Researcher: The target is a bacterial Gcp-like domain-containing protein: MKKEKITLQLKDNKKVIGSSLWNDENNLSEKLLPEIDKLIRKNKINKENIKLTVKTDIPAGYTTTRIAKSVANAWNYANK

The starting antibody Fv, numbered sequentially along each chain, is: VH: QVQLKESGPGLVAPSQSLSITCTVSGFSLTDYSVNWIRQPPGKGLEWLGMISSGGYTGYNSALKSRLSITKDNSKSQVFLKMNSLQTDDTARYYCARRPYTEKPIFAFDYWGQGTLVTVSA VL: DIQMTQTTSSLSASLGDRVTISCRASHDIDDDLNWYQQKPDGTLKLLIYYTDNLQSGVPSRFSGSGSGTDYSLTISNLEQEDVATYFCQQYLDYPYTFGGGTKLEIK

A model of the two together, with the target as the first chain:
Amino acid sequence: MKKEKITLQLKDNKKVIGSSLWNDENNLSEKLLPEIDKLIRKNKINKENIKLTVKTDIPAGYTTTRIAKSVANAWNYANK
Amino acid sequence: QVQLKESGPGLVAPSQSLSITCTVSGFSLTDYSVNWIRQPPGKGLEWLGMISSGGYTGYNSALKSRLSITKDNSKSQVFLKMNSLQTDDTARYYCARRPYTEKPIFAFDYWGQGTLVTVSA
Amino acid sequence: DIQMTQTTSSLSASLGDRVTISCRASHDIDDDLNWYQQKPDGTLKLLIYYTDNLQSGVPSRFSGSGSGTDYSLTISNLEQEDVATYFCQQYLDYPYTFGGGTKLEIK
Repeated sequence: MKKEKITLQLKDNKKVIGSSLWNDENNLSEKLLPEIDKLIRKNKINKENIKLTVKTDIPAGYTTTRIAKSVANAWNYANK
Repeated sequence: QVQLKESGPGLVAPSQSLSITCTVSGFSLTDYSVNWIRQPPGKGLEWLGMISSGGYTGYNSALKSRLSITKDNSKSQVFLKMNSLQTDDTARYYCARRPYTEKPIFAFDYWGQGTLVTVSA
Repeated sequence: DIQMTQTTSSLSASLGDRVTISCRASHDIDDDLNWYQQKPDGTLKLLIYYTDNLQSGVPSRFSGSGSGTDYSLTISNLEQEDVATYFCQQYLDYPYTFGGGTKLEIK
């Protein structure tokens, strides 16, 4: 199993206001929501303009990438 | 000092394979992705593919069937192979690195000088 | 694939001028846009990353702007060393794609 980097970016009106970077070591389910929560709590955020994005070189067809991006998309939808 | 340098064959006959080596220094291949970009004479830039710090590969779908990117972390080398060359594969071939960082730098921050490959009978 | 268009392929200006180079994406690229400089000898250098962030070591006379599908690179107070071809590049999706380039010359 290859290890690769996952980056979360928190944007306010397209400006990156916070970021989290970790190595995925087959532990996405344990890491993703806590890292999102840390990122949100660390930054004082205007909810109307907040967007979460995921960047990774793990290919789009992998379960890790699908889950990470789906969670970010669901979060963004709930916070419109 | 960060450096990337491409080394290739110069001249290749049509239908043959191209092999180019990108030798890097000043950084580890376990910390950066390396991307391959080419430029035909007088034309623009075309992204070919990449190999990530962890060894995942991604390829331009238009060329995917002909491309293979591999690396040797211990030798600080990345290898591009392209099969079934045609004359329109004549180009300058570049390798470039991309950082992994909390800053929003998802860009090719250092490039090699490029190596010209001419495909001619 | 996301197509990147730089409609101006060549631009001529005078020392000290302010120029703007345009770049249009076929799809909204969510500010995932970089600018590169290619000198006449073929060497490439990152200028701007993520639409408007200046890369370390790049003079402040370079700036980026835009959103959605429309992006611009502005060079104020042109200098002789700015003679180059400028490329935009999107990184929202594979394949990463570049604009066709805008060659800048000084009269």

All structures and binding changes here are computed, not measured.

What happens with heavy-chain Thr30→Arg, Ser33→Trp, Arg98→Gly and Glu102→Asp?

Modeller: Predicted binding is greatly reduced, so the starting design remains the incumbent. Heavy-chain Arg98 had formed a salt bridge with target Asp57, which glycine cannot do, and Glu102 had rested against target Ser19. The variant has no reliable pose, leaving the cause uncertain.

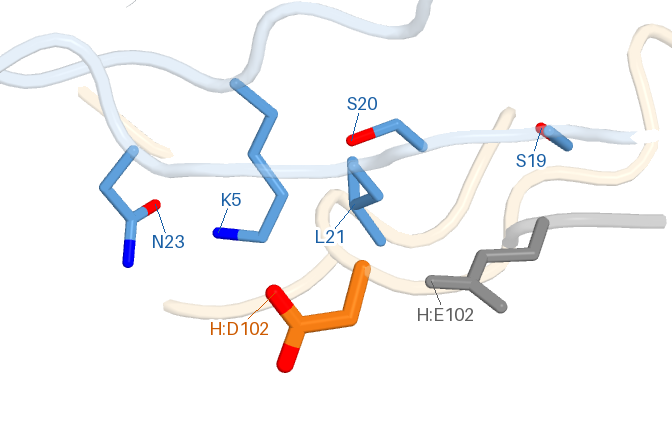
Heavy-chain Glu102→Asp is overlaid on the earlier pose near target Ser19 and Leu21, with the old side chain gray, the new one orange and target residues blue. The close-ups each come from a single predicted structure, whose polar contacts are dashed; the description keeps to bonds found in a majority of the models.

Researcher: What about heavy-chain Gly54→Ser, Gly55→Val and Pro104→Leu with light-chain Tyr50→Ile?

Modeller: These are predicted to destabilize the complex severely. Light-chain Tyr50 had hydrogen-bonded to target Lys11 and the Lys14 backbone; isoleucine has no hydroxyl and only grazes target Val16. Heavy-chain Leu104 also loses proline's contact with Val16. These losses may outweigh heavy-chain Ser54's side-chain hydrogen bond to target Glu4.

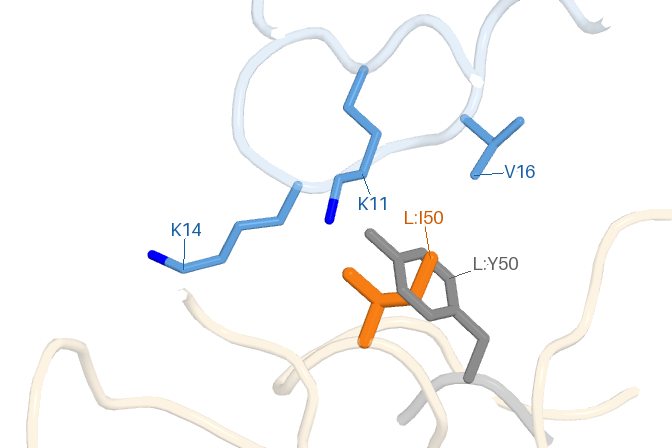
Light-chain Tyr50→Ile is shown with target Lys11, Lys14 and Val16.

Researcher: And heavy-chain Thr101→Ser and Phe106→Asp with light-chain Asp31→Gly?

Modeller: The modelled interaction gets much weaker. Heavy-chain Phe106 had lain against target Thr7 and Lys55, and light-chain Asp31 against target Lys14. No dependable pose emerges to show which change matters.

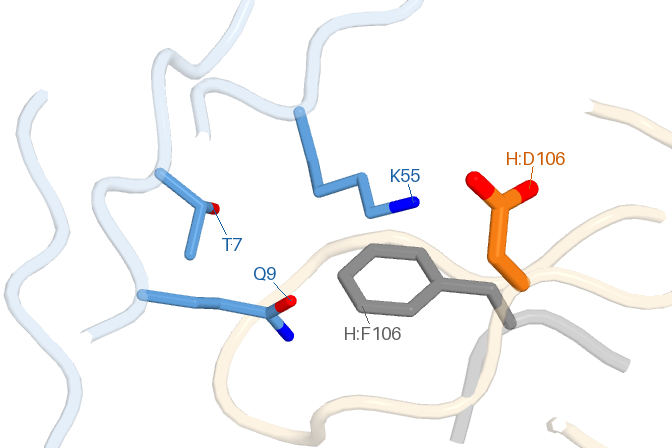
Heavy-chain Phe106→Asp is shown with target Thr7, Gln9 and Lys55.

Researcher: What does heavy-chain Pro99→Val do alone?

Modeller: It is expected to hurt. Neither residue makes lasting target contact from this CDR-H3 position, but neighbouring Tyr100 loses a hydrogen bond to target Asp57, and heavy-chain Phe106 exchanges target Thr7 for Thr56. Proline restricts the backbone, so replacing it probably acts through loop shape.

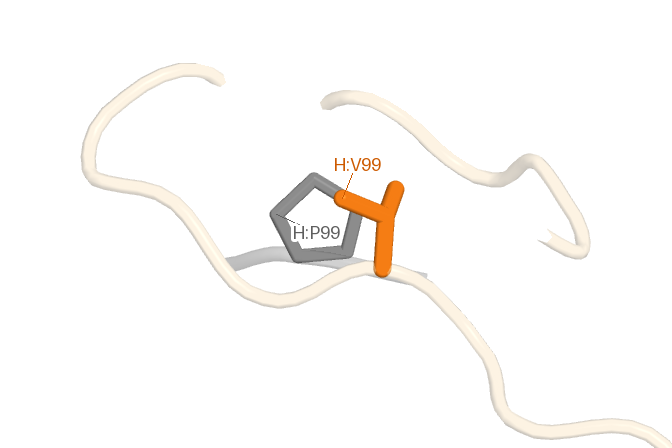
Heavy-chain Pro99→Val is shown with no target residue close enough to draw.

Researcher: How about heavy-chain Tyr56→Arg, Lys103→Thr and Phe106→Asp with light-chain Tyr94→Glu?

Modeller: Predicted affinity increases, and this becomes the incumbent. In CDR-H2, Arg56 keeps tyrosine's contacts with target Ile58, Pro59 and Tyr62 while adding salt bridges to target Glu4 and Asp24. Heavy-chain Asp106 pairs with target Lys55, and light-chain Glu94 hydrogen-bonds to the target's Ala60 backbone. The pose shifts: heavy-chain Arg98 loses its bridge to target Asp57, which heavy-chain Ser53 now hydrogen-bonds to. Better charge matching is a plausible explanation, though no substitution is isolated.

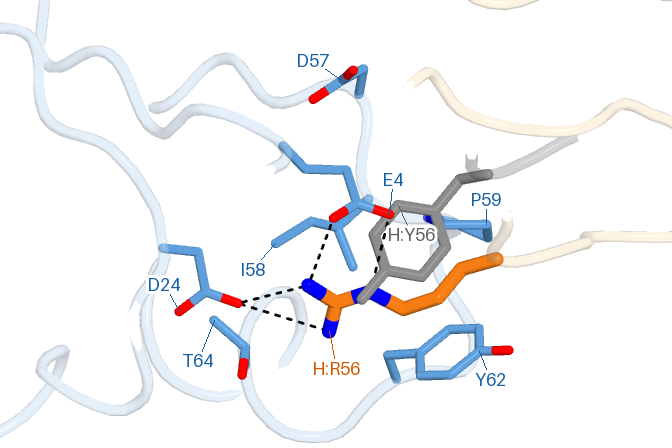
Heavy-chain Tyr56→Arg is shown with target Glu4, Asp24, Ile58, Pro59 and Tyr62.

Researcher: What comes of heavy-chain Thr101→Ser and Ala107→Gly with light-chain Leu92→Glu?

Modeller: They are predicted to stabilize the complex, and all are carried forward. Heavy-chain Thr101 had only brushed target Leu21, whereas Ser101 hydrogen-bonds through its backbone to target Lys55. Heavy-chain Ser33 and Met50 settle against target Asp57. The other substituted positions make no lasting contact, so smaller side chains may simply let CDR-H3 sit differently.

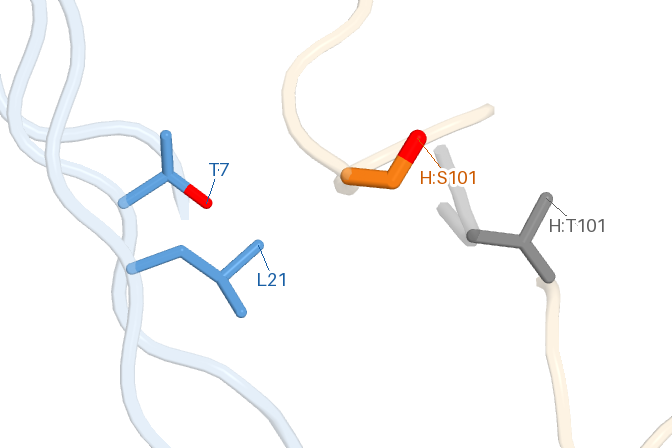
Heavy-chain Thr101→Ser is shown with target Thr7 and Leu21.

Researcher: What about heavy-chain Ser53→Ala?

Modeller: Predicted binding is reduced. Alanine keeps the backbone hydrogen bond to target Asp57 but loses the side-chain one. Since only a hydroxyl is removed, that bond probably matters.

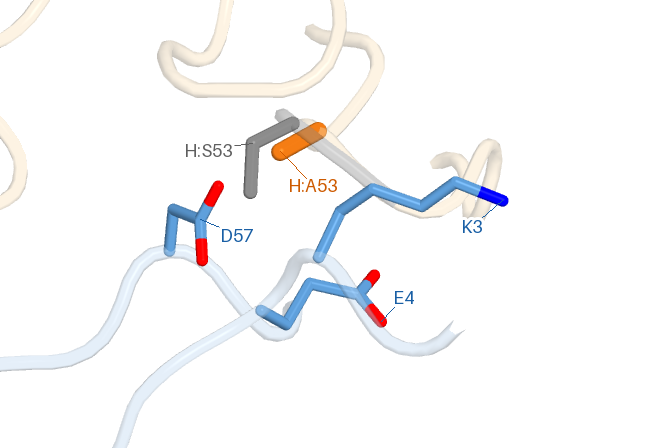
Heavy-chain Ser53→Ala is shown with target Lys3, Glu4 and Asp57.

Researcher: And heavy-chain Thr57→Ser and Ile105→Leu with light-chain Asp30→Ile and Tyr50→Leu?

Modeller: Predicted affinity decreases sharply. Light-chain Ile30 cannot keep aspartate's salt bridge to target Lys51, and Leu50 gives up tyrosine's contacts with target Lys11 and Lys14. Heavy-chain Leu105 touches target Lys55 but loses the backbone hydrogen bond to it. Aliphatic side chains seem poor partners for this lysine-rich surface.

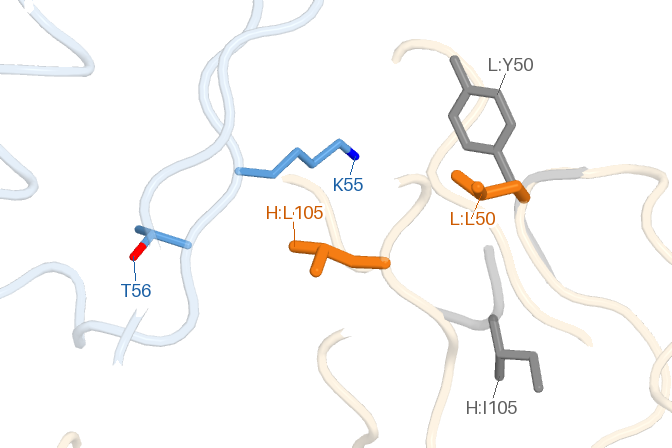
Light-chain Tyr50→Leu and heavy-chain Ile105→Leu are shown near target Lys55 and Thr56, with the old binder overlaid on the new pose.

Researcher: How does heavy-chain Arg56→Lys fare?

Modeller: The modelled interaction gets weaker. Lysine keeps the salt bridge to target Glu4 but loses the one to Asp24, along with the Ile58 contact. Positive charge alone seems insufficient: arginine's broad guanidinium group can probably span both acids where lysine's amine cannot.

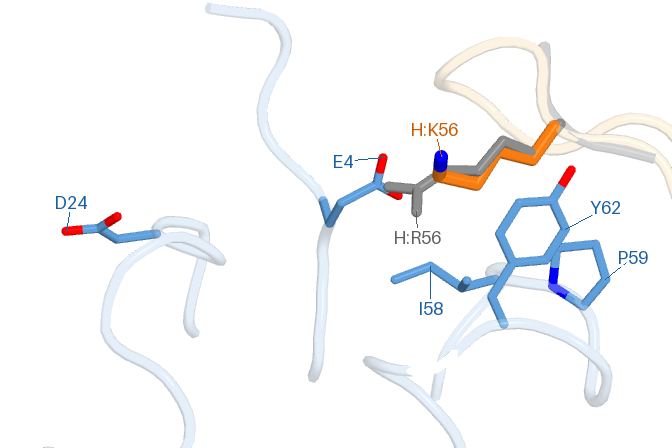
Heavy-chain Arg56→Lys is shown with target Glu4, Asp24, Ile58, Pro59 and Tyr62.

Researcher: What about heavy-chain Thr30→Val and Arg98→Asn with light-chain Tyr50→Ser and Thr51→Ile?

Modeller: That combination is expected to hurt badly. Light-chain Tyr50 had covered target Lys11 and Lys14, with Thr51 also against Lys14; neither replacement holds a contact. The pose moves, and heavy-chain Ser33, Met50 and Ser52 leave target Asp57. Both chains lose ground, so blame cannot be assigned to one substitution.

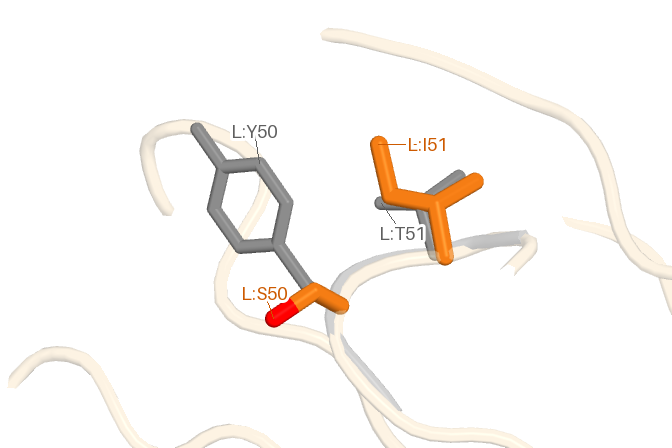
Light-chain Tyr50→Ser and Thr51→Ile are shown with the old binder overlaid on the new pose and no target residue close enough to draw.

Researcher: What does heavy-chain Pro99→Val do in the present incumbent?

Modeller: Here predicted binding is improved, and the variant becomes the incumbent. Proline had grazed target Lys55, and valine makes no lasting contact. However, heavy-chain Arg98 and Tyr100 gain hydrogen bonds to the backbones of target Thr56 and Lys5, respectively. The same substitution was expected to hurt earlier, so its effect apparently depends on the surrounding loop and pose.

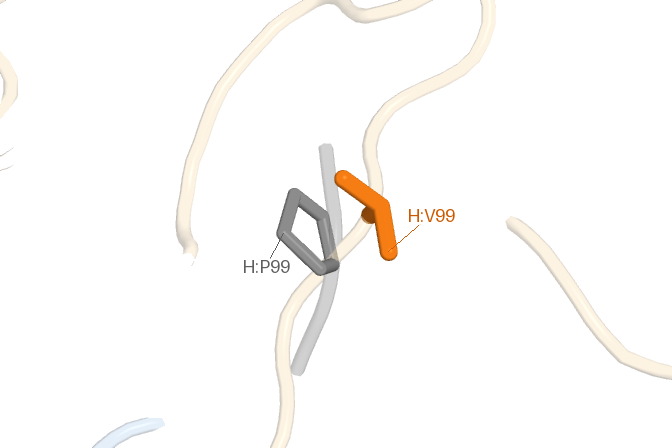
Heavy-chain Pro99→Val is shown with no target residue within drawing range.

Researcher: And heavy-chain Ser53→Gly, Gly58→Ser and Thr103→Val?

Modeller: They are predicted to destabilize the complex greatly. Heavy-chain Gly53 loses serine's hydrogen bonds to target Asp57, and Val103 loses the backbone bonds threonine made to target Gln9 and Lys55. Valine resembles threonine in shape and has the same backbone groups, which suggests the loop has moved.

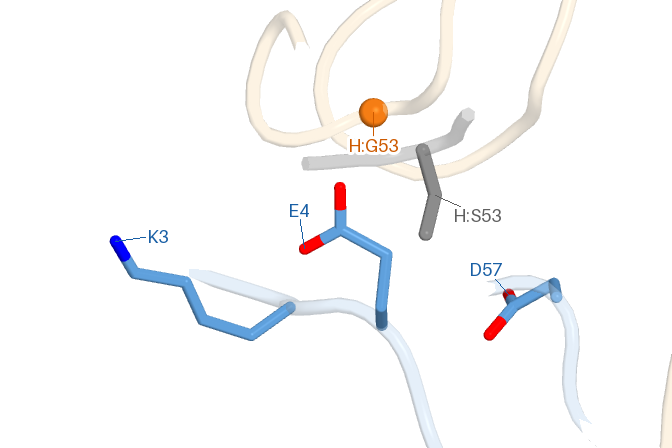
Heavy-chain Ser53→Gly is shown with target Lys3, Glu4 and Asp57.

Researcher: How about heavy-chain Gly54→Leu with light-chain Tyr50→Arg and Glu94→Asp?

Modeller: The modelled interaction gets far weaker. Light-chain Arg50 still bonds to the target's Lys14 backbone but puts positive charge beside target Lys11, probably replacing a hydrogen bond with repulsion. The shorter light-chain Asp94 loses the bond to the target's Ala60 backbone. Heavy-chain Leu54 meets target Glu4, while nearby residues lose touch with Asp57.

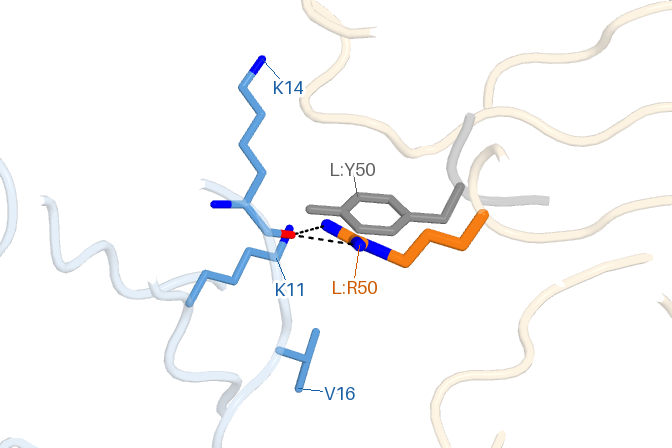
Light-chain Tyr50→Arg is shown with target Lys11, Lys14 and Val16.

Researcher: What happens with heavy-chain Gly58→Tyr, Glu102→Tyr and Thr103→Gln?

Modeller: Predicted affinity decreases steeply. The new tyrosines add contact with target Pro59 and Leu21, but heavy-chain Gln103 loses the backbone bond to target Lys55, and heavy-chain Tyr100 comes away from target Lys5 and Thr7. The extra bulk may disturb the fit of CDR-H3.

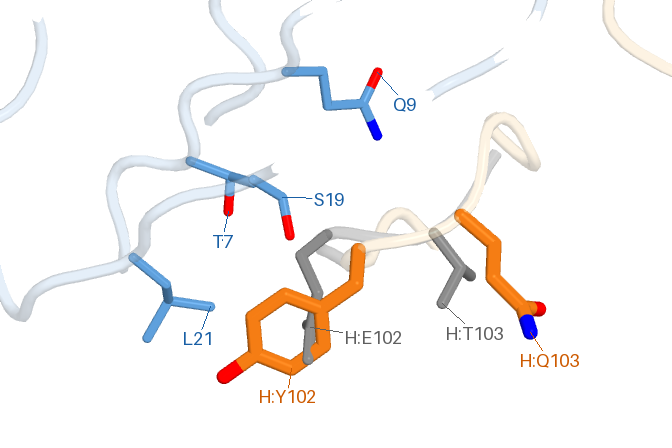
Heavy-chain Glu102→Tyr and Thr103→Gln are shown with target Thr7, Gln9, Ser19 and Leu21.

Researcher: And heavy-chain Ser53→Ala and Gly58→Glu with light-chain Asp31→Ser?

Modeller: Predicted binding is sharply reduced. Heavy-chain Ala53 again lacks the side-chain bond to target Asp57, and neutral light-chain Ser31 loses the salt bridge to target Lys14. Heavy-chain Glu58 rests on target Pro59, which apparently does not compensate.

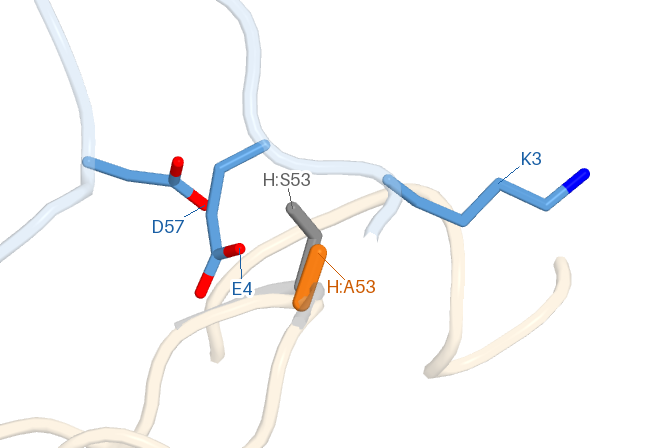
Heavy-chain Ser53→Ala is shown beside target Lys3, Glu4 and Asp57.

Researcher: What about heavy-chain Thr30→His, Asp31→Gln and Gly54→Ala?

Modeller: These are expected to hurt a great deal. Heavy-chain His30 adds target Met1 to the existing Lys2 contact, Gln31 grazes Lys2, and Ala54 lies against target Glu4. These contacts do not explain the drop.

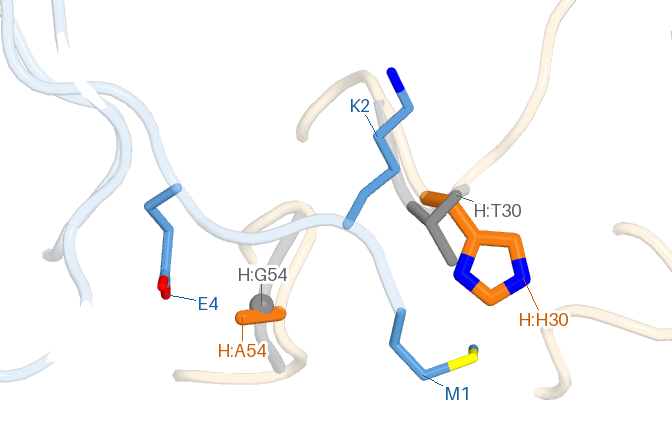
Heavy-chain Gly54→Ala and Thr30→His are shown with target Met1, Lys2 and Glu4.

Researcher: Which design comes out best?

Modeller: The incumbent, whose modelled interaction is much stronger than the starting design's, with a confidently predicted interface. It carries heavy-chain Tyr56→Arg, Pro99→Val, Thr101→Ser, Lys103→Thr, Phe106→Asp and Ala107→Gly, plus light-chain Leu92→Glu and Tyr94→Glu: VH: QVQLKESGPGLVAPSQSLSITCTVSGFSLTDYSVNWIRQPPGKGLEWLGMISSGGRTGYNSALKSRLSITKDNSKSQVFLKMNSLQTDDTARYYCARRVYSETPIDGFDYWGQGTLVTVSA VL: DIQMTQTTSSLSASLGDRVTISCRASHDIDDDLNWYQQKPDGTLKLLIYYTDNLQSGVPSRFSGSGSGTDYSLTISNLEQEDVATYFCQQYEDEPYTFGGGTKLEIK

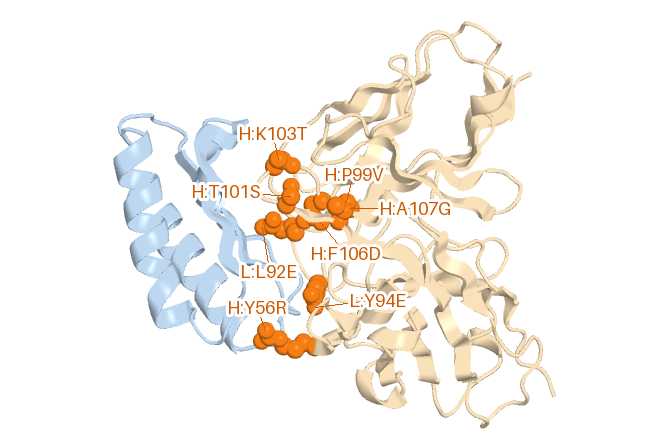
The whole final complex shows the target in pale blue, the binder in pale orange and side chains that differ from the start as orange spheres.

Researcher: What does this target want from a binder?

Modeller: At its acidic patch, the predictions favor heavy-chain Arg56 bridging target Glu4 and Asp24, and the heavy-chain Ser53 hydroxyl bonding to target Asp57. Single substitutions support both.

Along the target's strands, they favor a CDR-H3 with aromatic Tyr100 against target Lys5, Thr7 and Asp57, and with Ser101, Glu102, Thr103 and Ile105 offering backbone hydrogen bonds to target Gln9 or Lys55. Valine at heavy-chain 99 is favored only in the remodelled setting.

Facing the target's lysines, they favor acids and a polar aromatic: light-chain Asp30 for Lys51, Asp31 for Lys14, and Tyr50 for Lys11 and Lys14. Light-chain Glu94 has the length to bond to the target's Ala60 backbone.

They disfavor positive charge beside target Lys11, replacing light-chain Tyr50, neutralizing those light-chain acids, and enlarging heavy-chain Gly54 or Gly58. Those warnings come from combined substitutions, so each is less certain individually.